# Designing an antibody Fv against an MGMT family protein

The target is an MGMT family protein from Armatimonadota.

Target sequence: MTTNYDGKGLASELYERVAEIPEGYATSYSALGRSLSRPVSGLLVGKWMHRCPSDHPWWRVLAADGSLVVGRKDPMAGHEQRERLEAEGFAFTADGCLIFGERFWEP

Starting Fv, with each chain numbered sequentially: VH: EVQLQQSGPELEKPGASVKISCMASGYTFTDYAINWVKQSNGKSLEWIGNIYPKYGYTRYNQKFKDKATLTVDKSSSTAYMQLKSLTSEDSAVYYCARSPFSPGGSAAMDYWGQGTSVTVSS VL: DIVMTQSPATLSVTPGDRVSLSCRASQSDDIVLHWYQQKSHESPRLLIKYMDSPDIPSRFSGSGSGSDFTLSINSVEPEDVGVYYCQNTDYDTQTFGSGTKLEIK

A model of the two together, with the target as the first chain:
Amino acid sequence: MTTNYDGKGLASELYERVAEIPEGYATSYSALGRSLSRPVSGLLVGKWMHRCPSDHPWWRVLAADGSLVVGRKDPMAGHEQRERLEAEGFAFTADGCLIFGERFWEP
Amino acid sequence: EVQLQQSGPELEKPGASVKISCMASGYTFTDYAINWVKQSNGKSLEWIGNIYPKYGYTRYNQKFKDKATLTVDKSSSTAYMQLKSLTSEDSAVYYCARSPFSPGGSAAMDYWGQGTSVTVSS
Amino acid sequence: DIVMTQSPATLSVTPGDRVSLSCRASQSDDIVLHWYQQKSHESPRLLIKYMDSPDIPSRFSGSGSGSDFTLSINSVEPEDVGVYYCQNTDYDTQTFGSGTKLEIK
Repeated sequence: MTTNYDGKGLASELYERVAEIPEGYATSYSALGRSLSRPVSGLLVGKWMHRCPSDHPWWRVLAADGSLVVGRKDPMAGHEQRERLEAEGFAFTADGCLIFGERFWEP
Repeated sequence: EVQLQQSGPELEKPGASVKISCMASGYTFTDYAINWVKQSNGKSLEWIGNIYPKYGYTRYNQKFKDKATLTVDKSSSTAYMQLKSLTSEDSAVYYCARSPFSPGGSAAMDYWGQGTSVTVSS
Repeated sequence: DIVMTQSPATLSVTPGDRVSLSCRASQSDDIVLHWYQQKSHESPRLLIKYMDSPDIPSRFSGSGSGSDFTLSINSVEPEDVGVYYCQNTDYDTQTFGSGTKLEIK
């Protein structure tokens, strides 16, 4: 570990948890928030996911209802997220929500 | 093995345009953004903008949006930057650099081209 | 409009010295910071990226919080001569610092 940014302890913990999400699984902002050493809201997790390292599986994190909320502010990111999830075998409703099925990851 | 090979030096007159190429190899071209960076006087670095080849989306630094145009040719894995209405202030070394896709724009530029010198004569 | 201020502009050292290069952002929140090294007549090279452990010599380390960030080299080697740039990245803007030149006395 060659970097250490003070004040980022829970965010760093979040990103380590995101790195643990297996291929073919996805989870929610709120589930990740509850899993941290000091639980935080799904809203705060969503804010921190904006800065998630690009080599971590950021696309496997979305709203509990299956919506790709990153696409509301960044349509390109929403498009990319859906494409990566479809490549991992996920299906979507006609309204564009991911169908978790048995592939919801509990951190 | 990731390589970004840029076109050679350019010497131009004021008012001309120049188009610099950046040919990518060793990775899937459409999976990474291509950034362009200006280095003035061998020190100052300025981000010009980027393009994500898969979707063709571009982002520009406001300072450069009337100066630079970014394009790609997916079939040749090549990115281009055109600079128009050249002045002596455009004399610099220009780099292309790739970055992984990041919805927050947080990704670092992990591989850089060798640079292209542009000299605008007075 | 984030300004990245690096200090010192030039740092002259002896091999084996422990050195620190400072990078300060004009804002204290939402800073994603990367460090690059540029040796003479070469392109910049990614040295340290935010929240990750890149494959670089162990003598380099990054630290910081809020708006203040430091690149540390715990034992400078002659091959470390060059200019070091910090970079803040954001969705719509990317800003480089002015650079710190590291040279051997």

All structures and outcomes here are model predictions, and none has been checked by experiment.

## Round 1

Q: What is the predicted net effect on binding of heavy-chain Tyr57Ser + light-chain Asp90Gly?

A: No net effect, so the starting design remains the baseline. In CDR-H2, serine still reaches target Met76, suggesting that the ring is dispensable. The CDR-L3 position only grazes the target before and after.

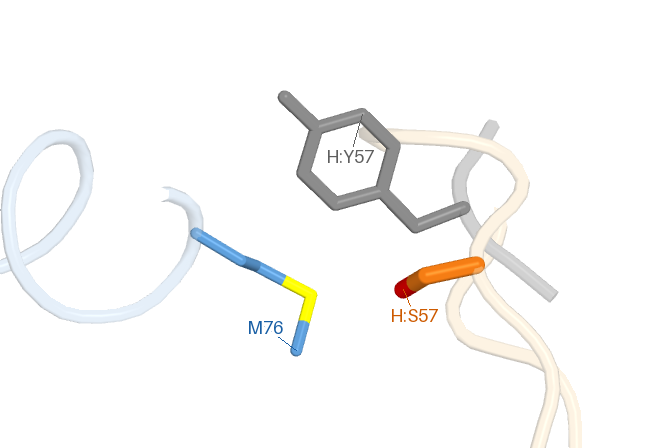
Heavy-chain Tyr57Ser beside target Met76, with the old side chain gray, the new one orange and target residues blue. Here and below, any dashes link polar atoms that lie close in one sampled model; the text counts only contacts that most of the models share.

## Round 2

Q: Is the light-chain Tyr91Ile variant predicted to bind more strongly or weakly than the baseline?

A: Neither; it is about on par and is not kept. Isoleucine rests against target Asp74 as tyrosine does, so this CDR-L3 contact apparently needs no aromatic ring.

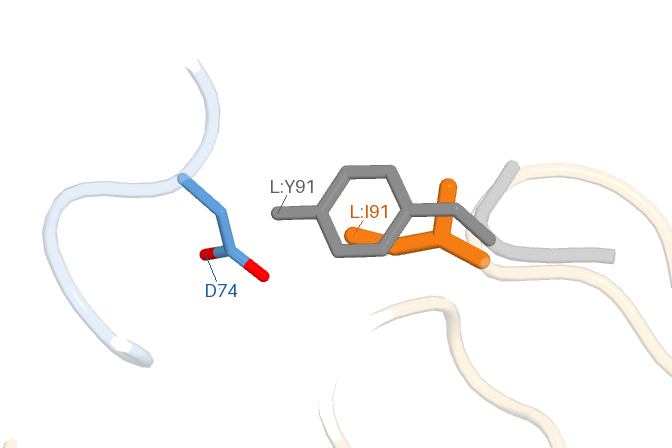
Light-chain Tyr91Ile beside target Asp74.

## Round 3

Q: Does heavy-chain Tyr57Gly give better predicted affinity than the baseline has?

A: No, about equal, and the baseline stands. Removing the side chain leaves only a glancing contact with target Met76, again suggesting that this tyrosine contributes little.

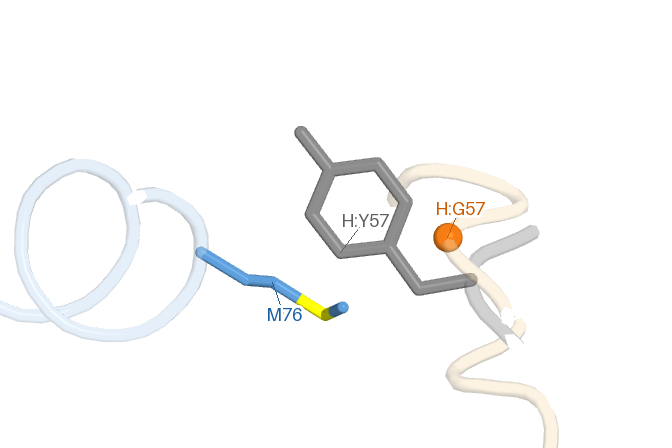
Heavy-chain Tyr57Gly beside target Met76.

## Round 4

Q: True or false: the heavy-chain Ala33Phe variant is predicted to bind less tightly than the baseline.

A: False; it is predicted to bind more tightly and becomes the baseline. Alanine in CDR-H1 makes no lasting contact, whereas phenylalanine reaches target Met76. Aromatic rings pair well with methionine's flexible, sulfur-containing side chain, which probably explains the gain.

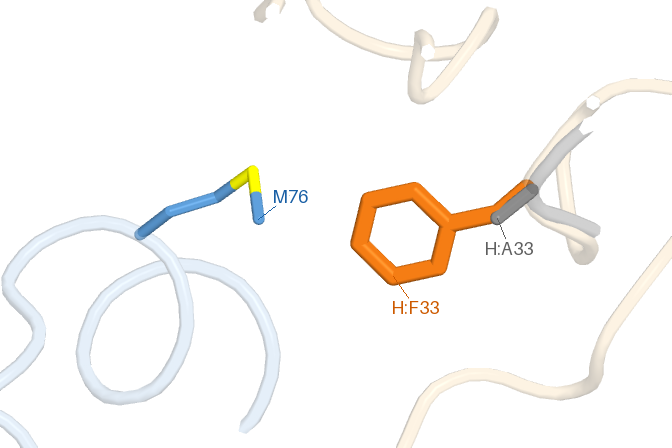
Heavy-chain Ala33Phe beside target Met76.

## Round 5

Q: How does heavy-chain Gly104Leu change predicted binding overall?

A: There is no net change, and it is set aside. Glycine in CDR-H3 skims target His50; leucine lies against target His50, Lys73 and Asp74, with a backbone hydrogen bond to Asp74. However, heavy-chain Tyr52 loses its hydrogen bond to target Glu80, perhaps cancelling the benefit.

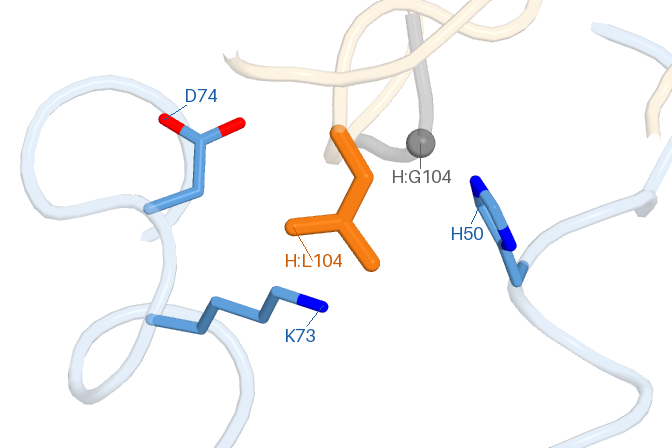
Heavy-chain Gly104Leu with target His50, Lys73 and Asp74.

## Round 6

Q: Is heavy-chain Asp31Ala + heavy-chain Tyr52Ala + light-chain Tyr50Val modelled as a stronger or weaker binder than the baseline?

A: Far weaker, and it is discarded. Heavy-chain Ala31 removes a like charge near target Glu80, but Ala52 gives up the hydrogen bond to Glu80 and most contact with target Met76. Light-chain Val50 no longer reaches target Tyr5, and the Fv shifts position. The lost tyrosines are plausible causes, though their effects cannot be separated.

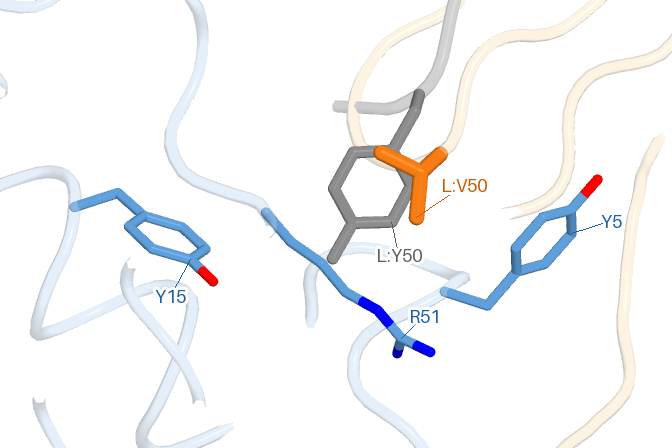
Light-chain Tyr50Val with target Tyr5, Tyr15 and Arg51.

## Round 7

Q: Does heavy-chain Pro100Tyr + light-chain Met51Phe improve on the baseline's expected affinity?

A: No, expected affinity is poorer, so neither stays. In CDR-H3, tyrosine keeps proline's contact with target Ser54 and adds Asp55. In CDR-L2, phenylalanine keeps target Tyr15 and Pro53 while trading Ser12 for Arg51. Light-chain Asp52 also approaches target Asp55, a possible repulsion, but the contacts offer no clear explanation.

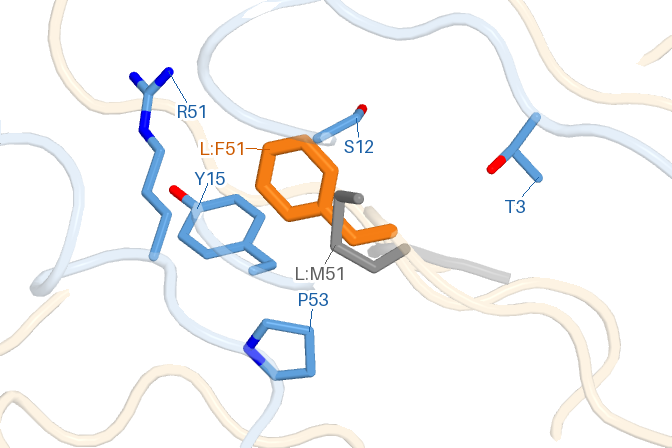
Light-chain Met51Phe with target Thr3, Ser12, Tyr15, Arg51 and Pro53.

## Round 8

Q: True or false: heavy-chain Tyr55Phe + Ser106Gly loosens predicted binding relative to the baseline.

A: False; predicted binding is roughly equal, and the baseline holds. In CDR-H2, phenylalanine loses the hydrogen bond to target Glu80 but still covers Met76, His79, Glu80 and Glu83, so the ring seems to matter more than the hydroxyl. Glycine in CDR-H3 gives up only faint contacts.

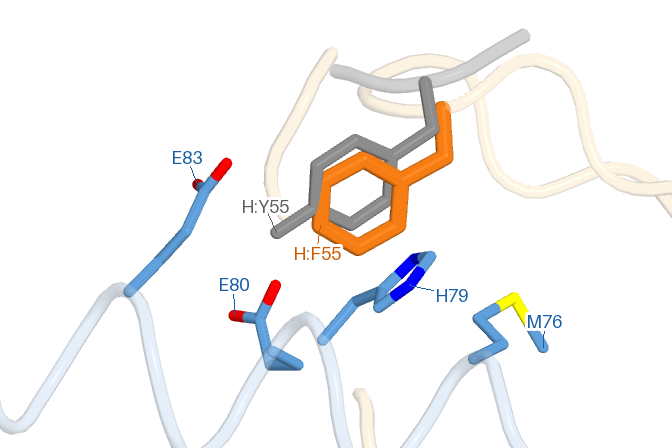
Heavy-chain Tyr55Phe with target Met76, His79, Glu80 and Glu83.

## Round 9

Q: What net effect on binding is computed for heavy-chain Ser102His + heavy-chain Gly104Thr + light-chain Asp52Phe?

A: None, and the baseline is unchanged. Heavy-chain His102 and Thr104 turn marginal contacts into hydrogen bonds with the backbone of target Cys52 and His50, respectively. Light-chain Phe52 loses aspartate's contact with target Thr2. The new bonds may merely replace bonds to water.

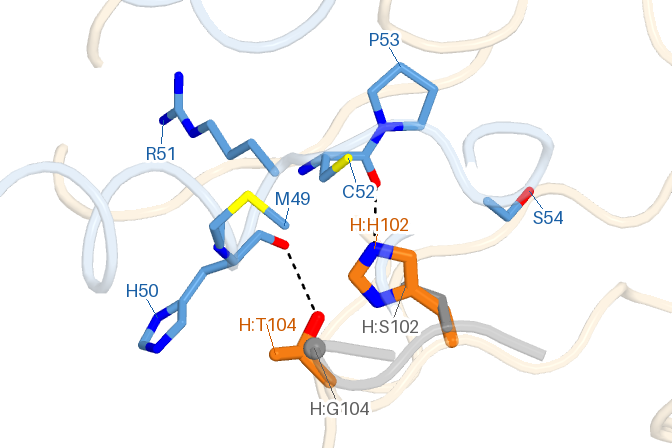
Heavy-chain Ser102His + Gly104Thr with target Met49 through Ser54.

## Round 10

Q: Should heavy-chain Tyr57Phe + Phe101Gln bind more strongly or weakly than the baseline, according to the prediction?

A: More weakly, and the pair is dropped. Heavy-chain Phe57 keeps its contact with target Met76. In CDR-H3, Gln101 still meets target Trp58, Ala77 and Glu80 but loses Met76. Since position 57 tolerates even glycine, the likelier cause is a polar amide replacing a ring in this largely hydrophobic patch.

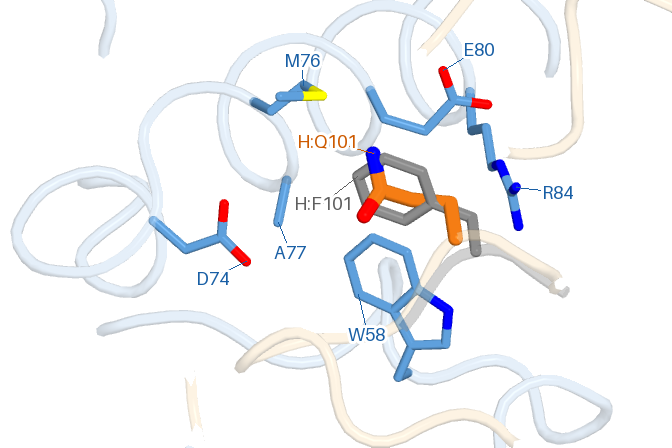
Heavy-chain Phe101Gln with target Trp58, Met76, Ala77 and Glu80.

## Round 11

Q: Does heavy-chain Tyr52Arg raise predicted affinity above the baseline's?

A: No, predicted affinity is far poorer, and tyrosine stays. Arginine still touches target Met76 and replaces the hydrogen bond to Glu80 with a salt bridge, but neighboring heavy-chain Tyr55 loses its hold on Glu80. Charge pairing apparently cannot replace a well-seated tyrosine, consistent with round 6.

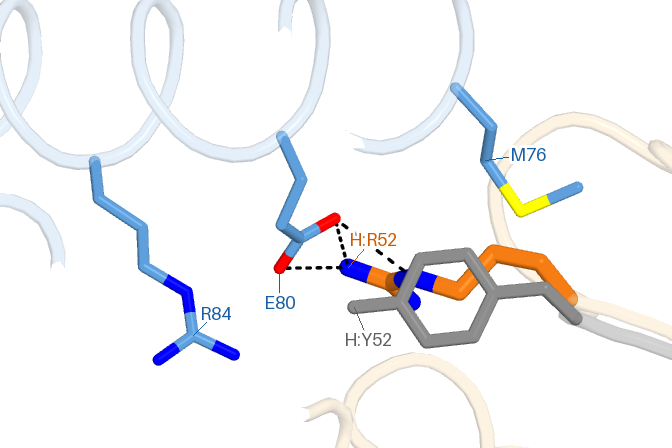
Heavy-chain Tyr52Arg with target Met76, Glu80 and Arg84.

## Round 12

Q: True or false: heavy-chain Tyr57Gly + light-chain Tyr91Ile is expected to bind less tightly than the baseline.

A: False; tighter binding is expected, and both mutations enter the baseline. Glycine largely releases target Met76, while isoleucine keeps contact with target Asp74 without tyrosine's hydrogen bond. Heavy-chain Tyr55 gains a hydrogen bond to the backbone of target His79. Each mutation was neutral alone, before heavy-chain Phe33 arrived; less bulk may now let neighboring rings settle.

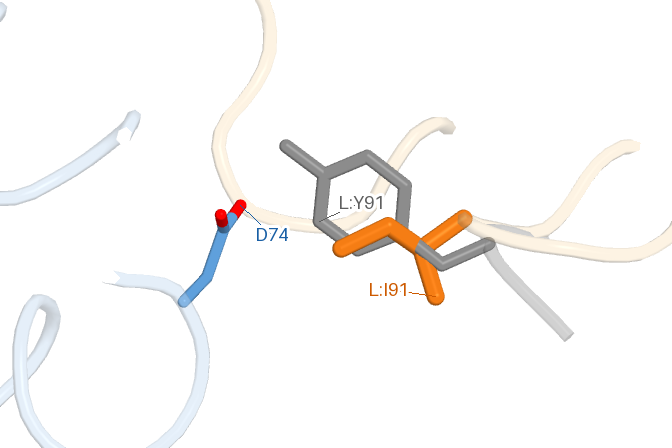
Light-chain Tyr91Ile beside target Asp74.

## Round 13

Q: What is the modelled net effect on binding of heavy-chain Phe101Tyr + heavy-chain Pro103Gln + light-chain Leu33Asp?

A: A large net loss, so none is retained. Heavy-chain Tyr101 adds a hydrogen bond to the backbone of target Ala77, and Gln103 extends beyond target Trp58 to Met49 and Val70. In CDR-L1, Asp33 exchanges contact with target Tyr5 for a salt bridge to Arg51. Meanwhile, heavy-chain Tyr52 loses target Glu80. Polar groups may suit these hydrophobic contacts poorly, but no mutation is isolated.

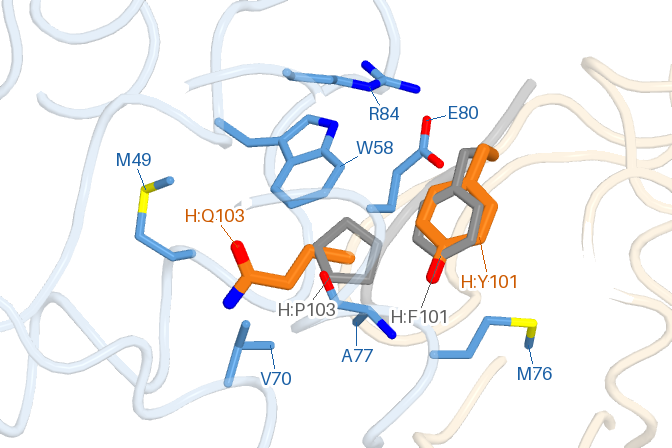
Heavy-chain Phe101Tyr + Pro103Gln with target Met49, Trp58, Val70, Met76, Ala77 and Glu80.

## Round 14

Q: Is heavy-chain Pro100Asn + Phe101Asn + Gly104Leu a stronger or weaker predicted binder than the baseline?

A: Far weaker, and it is rejected. The variant cannot be placed reliably on the target, so its contacts are unknown. The baseline's Pro100 meets target Ser54, its Phe101 fills the patch beside target Trp58, and its Gly104 backbone bonds to target His50 and Arg51. Leucine was tolerated in round 5, which casts suspicion on the asparagines.

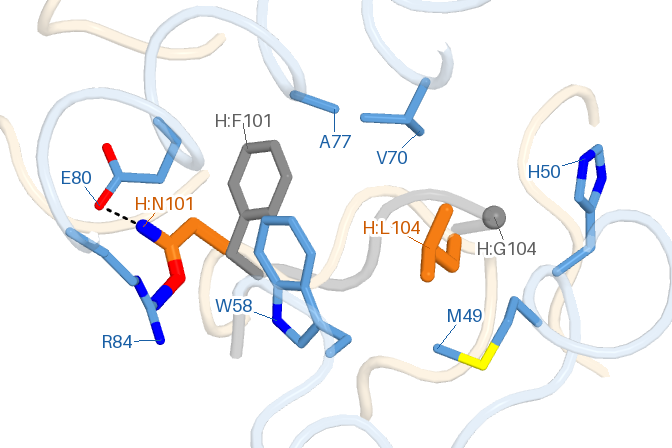
Heavy-chain Phe101Asn + Gly104Leu with target Met49, His50, Trp58, Ala77 and Glu80.

## Round 15

Q: Does heavy-chain Tyr55Phe + heavy-chain Ser102Gly + light-chain Asp30Gln offer better computed affinity than the baseline?

A: Yes, and all three are carried forward. Heavy-chain Phe55 sheds its hydrogen bonds but adds contact with target Glu83. Heavy-chain Gly102 eases away from target Ser54, while adjacent Phe101 gains a backbone hydrogen bond to target Trp58. In CDR-L1, Gln30 trades a backbone bond to target Arg51 for contact with His50. CDR-H3 may sit better, though no single mutation can be credited.

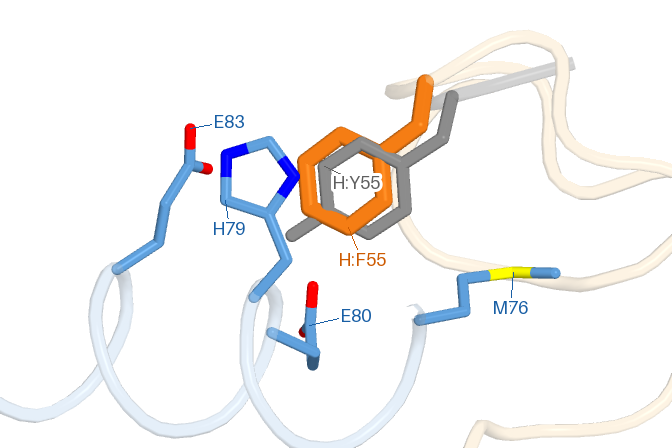
Heavy-chain Tyr55Phe with target Met76, His79, Glu80 and Glu83.

## Round 16

Q: True or false: heavy-chain Phe55Tyr + Gly57Phe binds less tightly than the baseline in the prediction.

A: True, so the baseline is kept. Tyrosine regains a hydrogen bond to target Glu80 but loses contact with Met76, which the new phenylalanine now touches. The rings may compete for that methionine, although the mutations are not tested separately here.

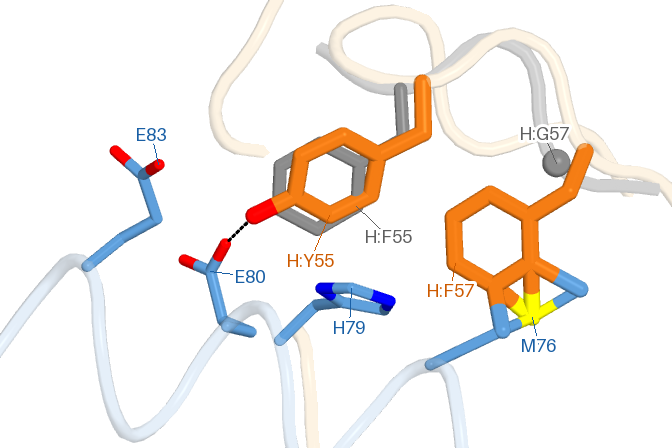
Heavy-chain Phe55Tyr + Gly57Phe with target Met76, His79, Glu80 and Glu83.

## What the target wants

The best design comes from round 15 and is predicted to bind far better than the start. It carries heavy-chain Ala33Phe + Tyr55Phe + Tyr57Gly + Ser102Gly and light-chain Asp30Gln + Tyr91Ile.

Final sequence: VH: EVQLQQSGPELEKPGASVKISCMASGYTFTDYFINWVKQSNGKSLEWIGNIYPKFGGTRYNQKFKDKATLTVDKSSSTAYMQLKSLTSEDSAVYYCARSPFGPGGSAAMDYWGQGTSVTVSS VL: DIVMTQSPATLSVTPGDRVSLSCRASQSDQIVLHWYQQKSHESPRLLIKYMDSPDIPSRFSGSGSGSDFTLSINSVEPEDVGVYYCQNTDIDTQTFGSGTKLEIK

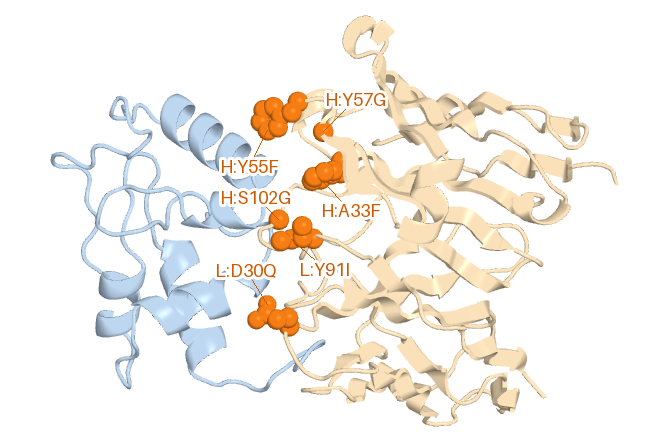
The final complex, with the target pale blue, the binder pale orange and side chains that differ from the start as orange spheres.

The predictions favor aromatic rings around target Met76: heavy-chain Phe33, Tyr52, Phe55 and Phe101. Tyr52 also hydrogen-bonds to target Glu80, while Phe101 and heavy-chain Pro103 cover target Trp58. Heavy-chain Lys54 and Arg59 and light-chain Lys49 supply salt bridges to target Glu80, Asp74 and Asp55, respectively. Light-chain Tyr50 and nearby framework residues hold the target's N-terminal segment around Tyr5.

In combination, the predictions also favor glycine at heavy-chain 57 and 102 and isoleucine at light-chain 91. They argue against replacing heavy-chain Tyr52 and, from combined mutations only, against changing heavy-chain Pro100, adding polarity at heavy-chain 101 or restoring a ring at heavy-chain 57. An extra hydrogen bond or salt bridge does not reliably improve predicted binding, especially when the aromatic contacts are disturbed.